Reshaping a minibinder against an Alistipes DUF1566 protein

A tyrosine, the first of three in a row along one strand, is the landmark of this site on the DUF1566 domain-containing protein from Alistipes. Further tyrosines lie around it, along with a loop bearing acidic side chains. All the structures and binding outcomes described here were computed, and none was measured.

Target sequence: MKNNIENGIYIPEEQRNLIPVDEWVKREDSTTAQTVVLVTDFGMLEIAKEDLPGGFNFEGAQKAAAEYRKGFRCPTRHEAIEMYDARFRGLDEAFKKIGGEPATTIGWTSEADPDPEYNSNNAFVYSGYSGNVNYYYKYITYAVRPVSAFKK

Starting minibinder: GQTLTVEEDGDDYVFRLDVTTKAGERRTVRLRVPKGTPLPQAGFLFNEQLQKQIPRKDHAIPEAALRRFRARYAALQ

Structure prediction before any mutation:
Amino acid sequence: MKNNIENGIYIPEEQRNLIPVDEWVKREDSTTAQTVVLVTDFGMLEIAKEDLPGGFNFEGAQKAAAEYRKGFRCPTRHEAIEMYDARFRGLDEAFKKIGGEPATTIGWTSEADPDPEYNSNNAFVYSGYSGNVNYYYKYITYAVRPVSAFKK
Amino acid sequence: GQTLTVEEDGDDYVFRLDVTTKAGERRTVRLRVPKGTPLPQAGFLFNEQLQKQIPRKDHAIPEAALRRFRARYAALQ
């Protein structure tokens, strides 16, 4: 909690008390800010301001996301859907205000396909552009947008 | 094996892909991608549309078809 606040995350008091749980909290511009916090029904999601440089296969994506900061990982499918919905409630603008980029690319989730027939070769990706999720081959390279989930 | 052709239809590319199912049936699928779509998104659209036309249980989509699509689409850009 304290570290996320100290990383320049801003939640105005009037917005905190009046904003539905699943709306994200806009962040005031700051030269030290590297992440944005999105408020959801199931807690808070801290999101890196931009994709990691380059592209990653599924296994490389998990490692790269974990190396971004302690406690970070690729988003789950549910988190990716929440991030997409939030784009239209100010999340894109929040990223831009801190020198980052909207999450509009195709990115890896943290979720391998749960079906035993496909688990070894398939995992889920999300489209930040369309909001859709789908399974895909683990060797394909896509973006990584690290996230960290925490409770209020 | 698999044949991939492309035609233009207004602001879209229309790809035709011949695939063989697990049961040995030949299927022709039509895949539509708007012109100007970035390559990563185009690959996502290709896979999404293909899966809607050939259910997962009926056919494992060959890796080569996806690679051929990505190469062909990149060349159109």
């Amino acid at each position: 909690m304290k570290n996320n606040i100290e990383n320049g995350i801003y939640i105005p008091e009037e917005q905190r008390n009046l904003i539905p749980v699943d709306e994200w909290v806009k962040r005031e511009d700051s030269t030290t800010a590297q992440t944005v916090v999105l408020v959801t029904d199931f807690g808070m999601l801290e999101i890196a301001k931009e994709d990691l440089p380059g592209g990653f296969n599924f296994e490389g994506a998990q490692k790269a996301a974990a190396e971004y900061r302690k406690g970070f990982r690729c988003p789950t499918r549910h988190e990716a859907i929440e991030m997409y919905d939030a784009r239209f409630r100010g999340l894109d603008e929040a990223f831009k205000k801190i020198g980052g980029e909207p999450a509009t690319t195709i990115g890896w989730t943290s979720e391998a396909d749960p079906d035993p027939e496909y688990n070894s070769n398939n995992a889920f990706v999300y489209s930040g552009y369309s909001g859709n999720v789908n399974y895909y081959y683990k060797y394909i390279t896509y973006a990584v947008r690290p996230v960290s989930a925490f409770k209020k | 094996g698999q044949t991939l052709t492309v035609e233009e239809d207004g602001d879209d590319y229309v790809f035709r892909l011949d695939v063989t199912t697990k049961a040995g049936e030949r299927r022709t699928v039509r895949l539509r991608v708007p012109k100007g779509t970035p390559l990563p998104q185009a690959g996502f659209l290709f896979n999404e549309q293909l899966q809607k036309q050939i259910p997962r249980k009926d056919h494992a989509i060959p890796e080569a078809a996806l690679r051929r699509f990505r190469a062909r689409y990149a060349a159109l850009q």

The binder has 77 residues, so every residue numbered above 100 is the target's. At the start, the binder's first helix lay against the target's strands, with F44 resting on I106, V125 and their neighbours, and N47 and Q51 hydrogen bonding to the landmark tyrosine, Y135. From the following loop, R56 formed a salt bridge with D113. The second helix brought E63 to Y139, and L66 to Y136, Y137 and I140.

1. H59Y left predicted affinity about where it was, and the starting design remained the current lead. Neither histidine nor tyrosine kept a lasting contact with the target from this loop position, so there was apparently little to gain or lose.

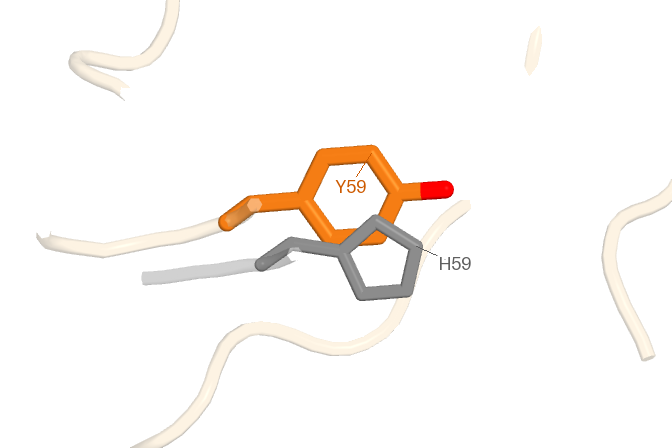
H59Y, with the old side chain in gray and the new in orange; target residues, blue in other close-ups, are too distant to appear. Throughout, dashed lines are the polar contacts of just the one model drawn; the description keeps to bonds found in a majority of the models.

2. L66V gave a better predicted binder and was carried forward. In the second helix, valine kept leucine's contacts with the target's Y136 and Y137 but no longer reached I140, which the binder's R70 now lay against. E63 lost its hydrogen bond to Y139. The shorter side chain may have let the helix settle more comfortably.

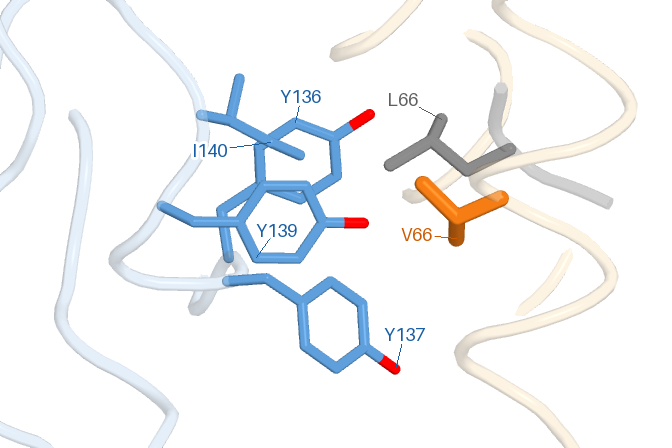
L66V beside the target's Y136, Y137, Y139 and I140.

3. With Q41V, predicted affinity was far lower than the current lead's. Glutamine in the first helix had leaned on the target's I106, whereas the variant could not be placed reliably. A short, beta-branched residue may suit this helical position poorly, but there were no trustworthy new contacts to check that against.

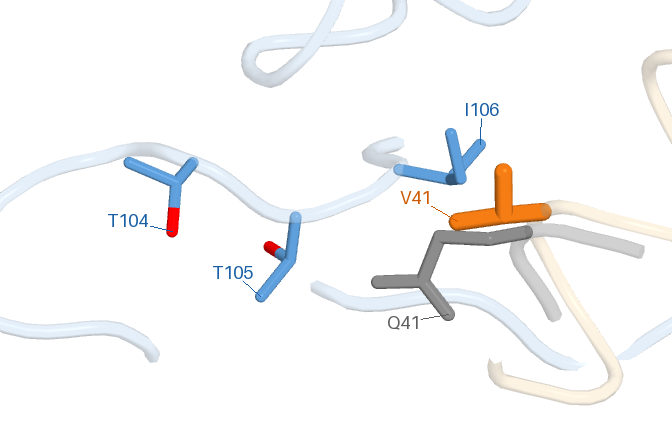
Q41V laid onto the earlier design's pose, near the target's T104, T105 and I106.

4. F44T made a much poorer predicted binder. From the first helix, the phenylalanine ring had covered the target's I106, V125, S127, N132 and N134. Threonine probably offered too little surface to span that patch, and no dependable binding mode emerged.

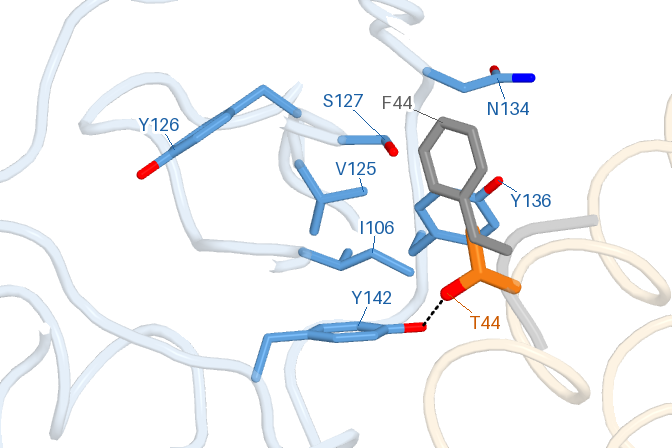
F44T with target residues including I106, V125, S127 and N134.

5. Q53H sent predicted affinity much higher and joined L66V in the current lead. Neither residue at this first-helix position held a steady contact with the target. However, the binder's H59 now hydrogen bonded to E117 and nestled against E117 and Y118. The benefit was plausibly indirect, through the positioning of the loop that follows the helix.

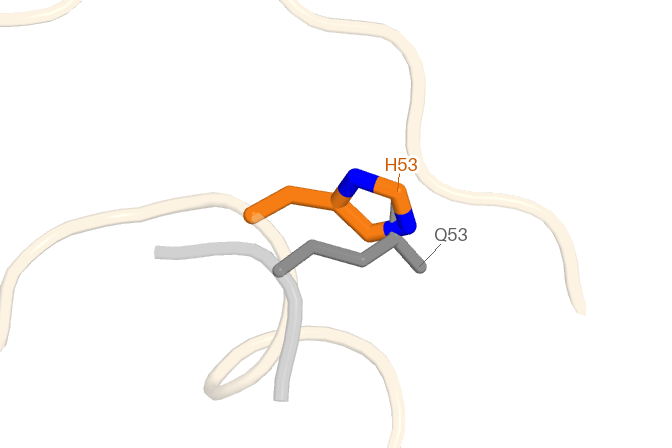
Q53H, with no target residue near enough to draw.

6. H59Y, repeated on the new lead, yielded a far poorer predicted binder. Tyrosine lost histidine's hold on the target's E117 and Y118 and found no replacement. The binder's I61 gained a backbone hydrogen bond to Y137, while E63 lost its bond to Y139, which the current lead had regained. A once neutral swap had become costly, presumably because H59 now had a job.

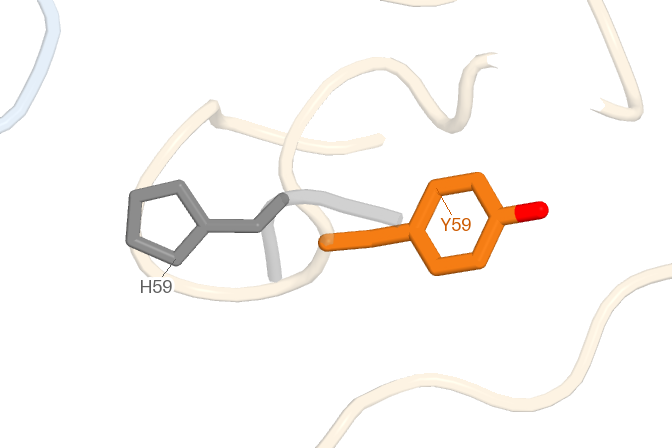
H59Y with the old binder laid onto the new pose and no target residue within drawing range.

7. Q41L made no appreciable difference to predicted affinity and was not kept. In the current lead, glutamine touched the target's I106 and Y129, and leucine retained only Y129. Direct contact between this position and I106 therefore seemed dispensable.

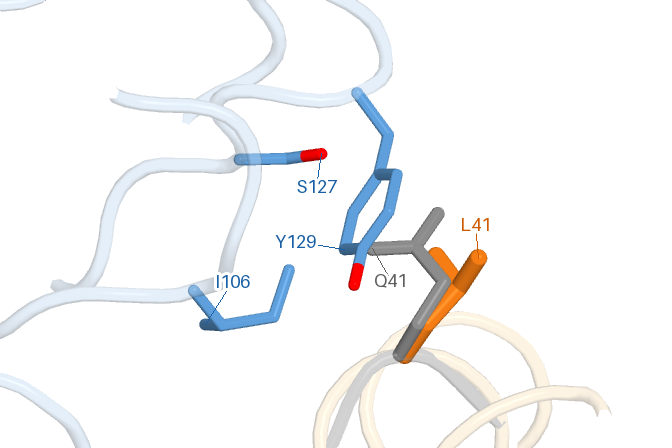
Q41L next to the target's I106, S127 and Y129.

8. The P62R variant was about as good a predicted binder as the current lead, which stayed in place. Proline in the second helix had only grazed the target's Y137, while arginine hydrogen bonded to Y135. Losses elsewhere may have cancelled that gain: H59 stopped packing against E117, and E63 gave up its backbone bond to Y137 and its packing against Y139.

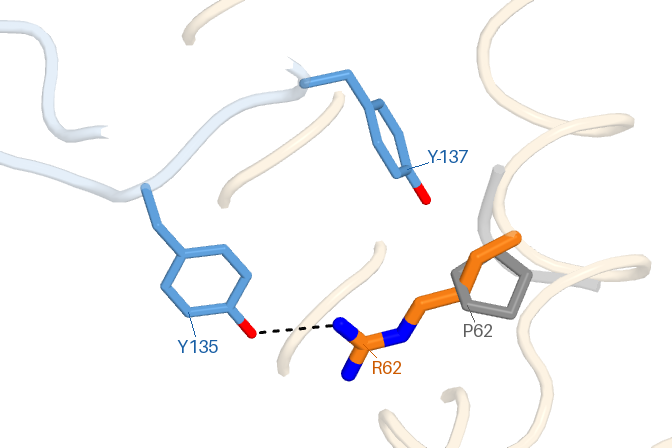
P62R with the target's Y135 and Y137.

9. Predicted affinity was much lower for Q41M. Methionine met the target's I106 and Y129 just as glutamine had, but the neighbouring binder residue P40 came away from I106. That hints at a shifted helix, though the contacts hardly explain so large a drop.

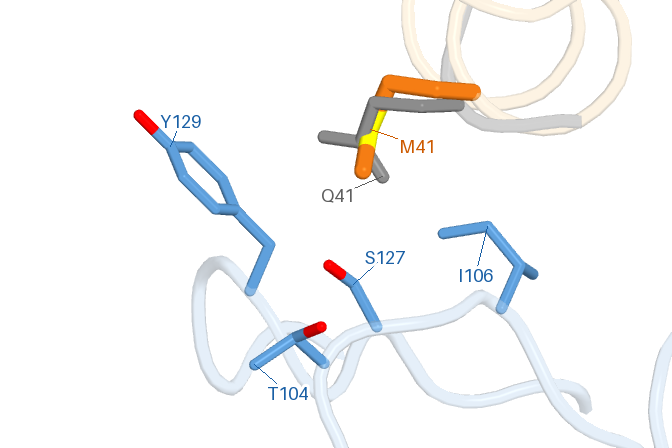
Q41M among the target's T104, I106, S127 and Y129.

10. E63F produced a far poorer predicted binder. Glutamate in the second helix had lain against the target's Y137 and Y139, with a backbone hydrogen bond to the former and a hydrogen bond to the latter. Phenylalanine, bulkier and without a polar tip, left the binder with no reliable placement.

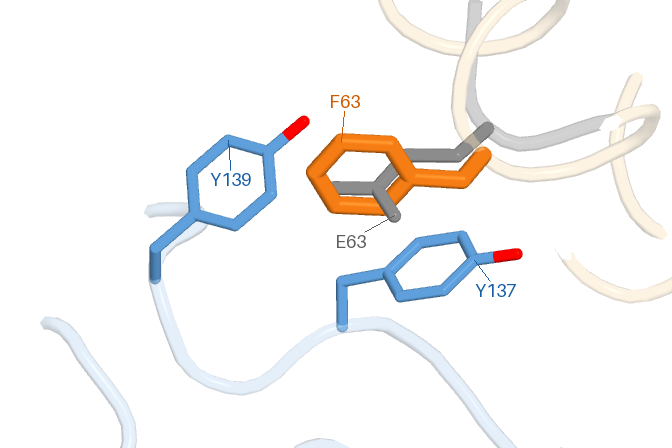
E63F alongside the target's Y137 and Y139.

11. After F44S, predicted affinity was far lower. The ring had stretched across the target's strands from I106 and V125 to V133 and N134, and with serine the complex could not be modelled convincingly. As with threonine, a small hydroxyl side chain probably left that surface uncovered.

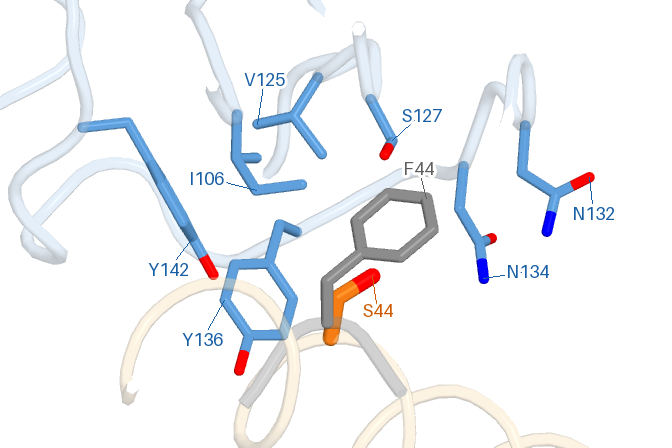
F44S facing target residues including I106, V125, N132 and N134.

12. E63P was a much poorer predicted binder than the current lead. Proline still touched the target's Y137 and Y139, but glutamate's hydrogen bonding gave way to a backbone bond with Y139. Proline lacks both a carboxylate and a backbone NH, and packing apparently could not compensate.

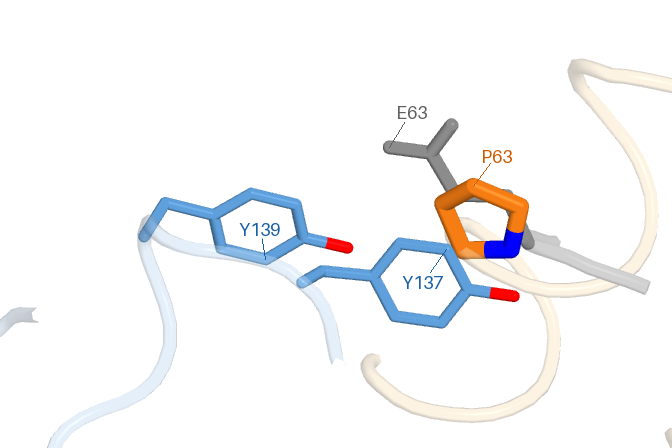
E63P against the target's Y137 and Y139.

13. F44G lowered predicted affinity sharply. Glycine removed the whole side chain that had covered the target's I106, V125 and S127, and no credible pose remained. It may also have loosened the helix, but loss of the ring was common to every swap here.

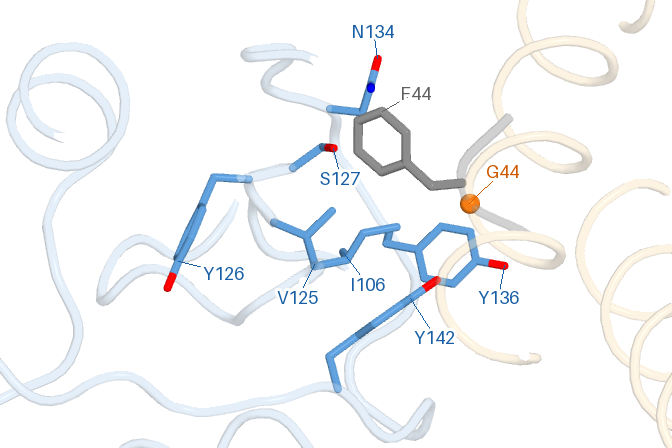
F44G near target residues including I106, V125, S127 and Y136.

14. For Q41Y, predicted affinity came out far lower. Tyrosine preserved glutamine's contacts with the target's I106 and Y129, yet the binder's P40 left I106 and H59 let go of E117. Like methionine, it may have reached too far to fit without nudging the binder aside.

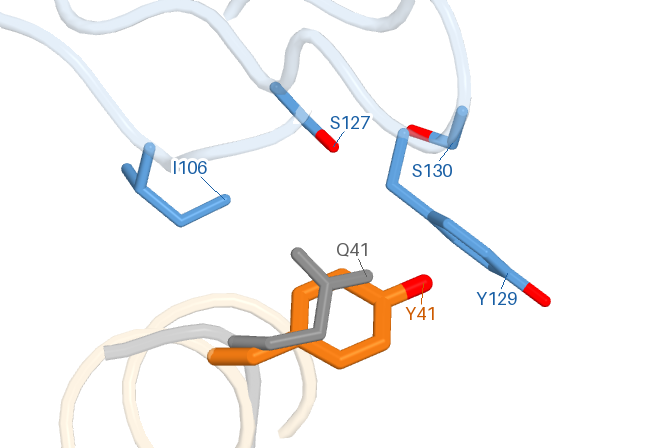
Q41Y with the target's I106, S127, Y129 and S130.

15. K57I resulted in a much poorer predicted binder. The loop lysine had formed a salt bridge with the target's E117, whereas isoleucine merely brushed Y118. H59 also lost E117, and Q51 lost its hydrogen bond to Y135. The positive charge likely helped hold the binder's loop against the acidic one opposite.

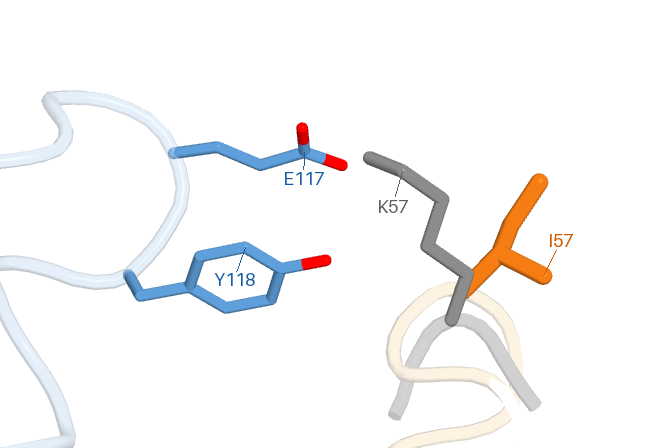
K57I beside the target's E117 and Y118.

16. With R56K, predicted affinity was much lower. Lysine reproduced this loop arginine's salt bridge to the target's D113 and its packing against Y118 and Y135, but H59 disengaged from E117. Arginine's broad, flat guanidinium group may set the loop's geometry in a way that charge alone cannot.

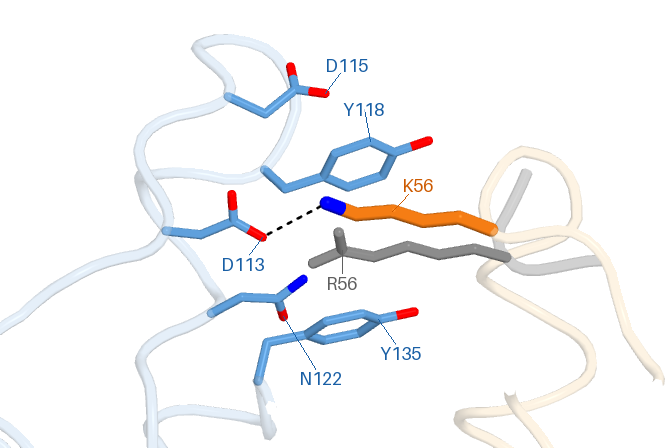
R56K amid the target's D113, D115, Y118, N122 and Y135.

17. R56H gave a far poorer predicted binder. Its position on the target was too uncertain to read contacts from. Histidine is shorter than arginine and mostly neutral, so it probably could not pair with the target's D113 while lying against Y118 and Y135.

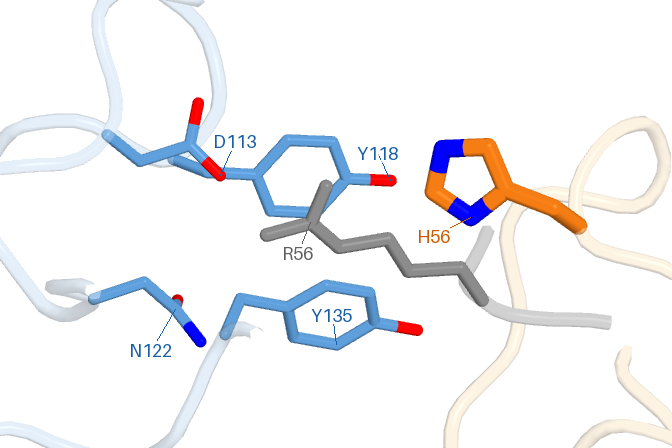
R56H laid onto the earlier design's pose, with the target's D113, Y118, N122 and Y135.

18. E63I drove predicted affinity far lower. Isoleucine kept only the packing against the target's Y137, losing Y139 and glutamate's hydrogen bonds. Further away, Q51 lost its bond to Y135 and H59 parted from E117. Together with phenylalanine and proline, this suggested that these tyrosines call for a polar partner.

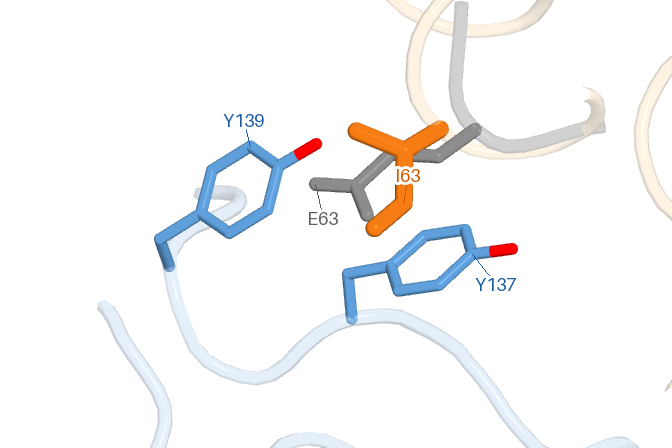
E63I next to the target's Y137 and Y139.

19. N47L had higher predicted affinity and became the current lead. Asparagine in the first helix had hydrogen bonded to the backbone of the target's Y135 and touched Y136. Leucine gave up that bond and lay against both tyrosines. New hydrogen bonds also linked the binder's R56 to N122, E63 to N121 and R70 to Y142. A nonpolar fit against the tyrosines may have seated the whole binder more snugly.

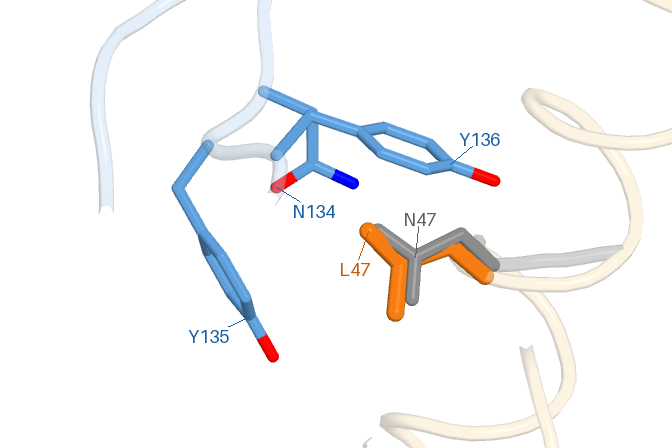
N47L with the target's N134, Y135 and Y136.

The best design overall was N47L/Q53H/L66V, a far better predicted binder than the start, with a confidently modelled interface.

Final sequence: GQTLTVEEDGDDYVFRLDVTTKAGERRTVRLRVPKGTPLPQAGFLFLEQLQKHIPRKDHAIPEAAVRRFRARYAALQ

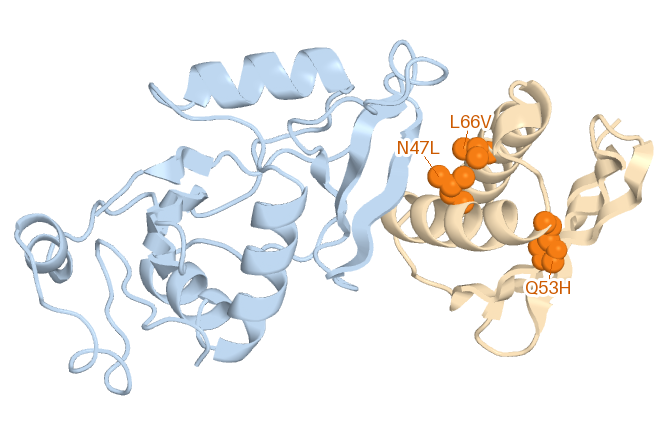
The final complex, with the target in pale blue, the binder in pale orange and the side chains changed by N47L/Q53H/L66V as orange spheres.

The predictions favor a binder with nonpolar side chains over the target's strands: F44 across the I106 and V125 patch, L47 against Y135 and Y136, and a compact V66 against Y136 and Y137. Around that core they favor specific polar partners, namely R56 for D113, H59 for E117 and Y118, and E63 for Y137 and Y139. H53 appears to help without touching the target. Lysine at 57, and glutamine or leucine at 41, were also preferred, although neither position figured among the final contacts.

The swaps to avoid, by the same predictions, are small residues at 44, nonpolar ones at 63, valine, methionine or tyrosine at 41, isoleucine at 57, tyrosine at an engaged 59, and histidine or even lysine at 56. Several poorer predicted binders kept their local contacts while H59 slipped off the target's E117, so a swap is best judged across the whole interface.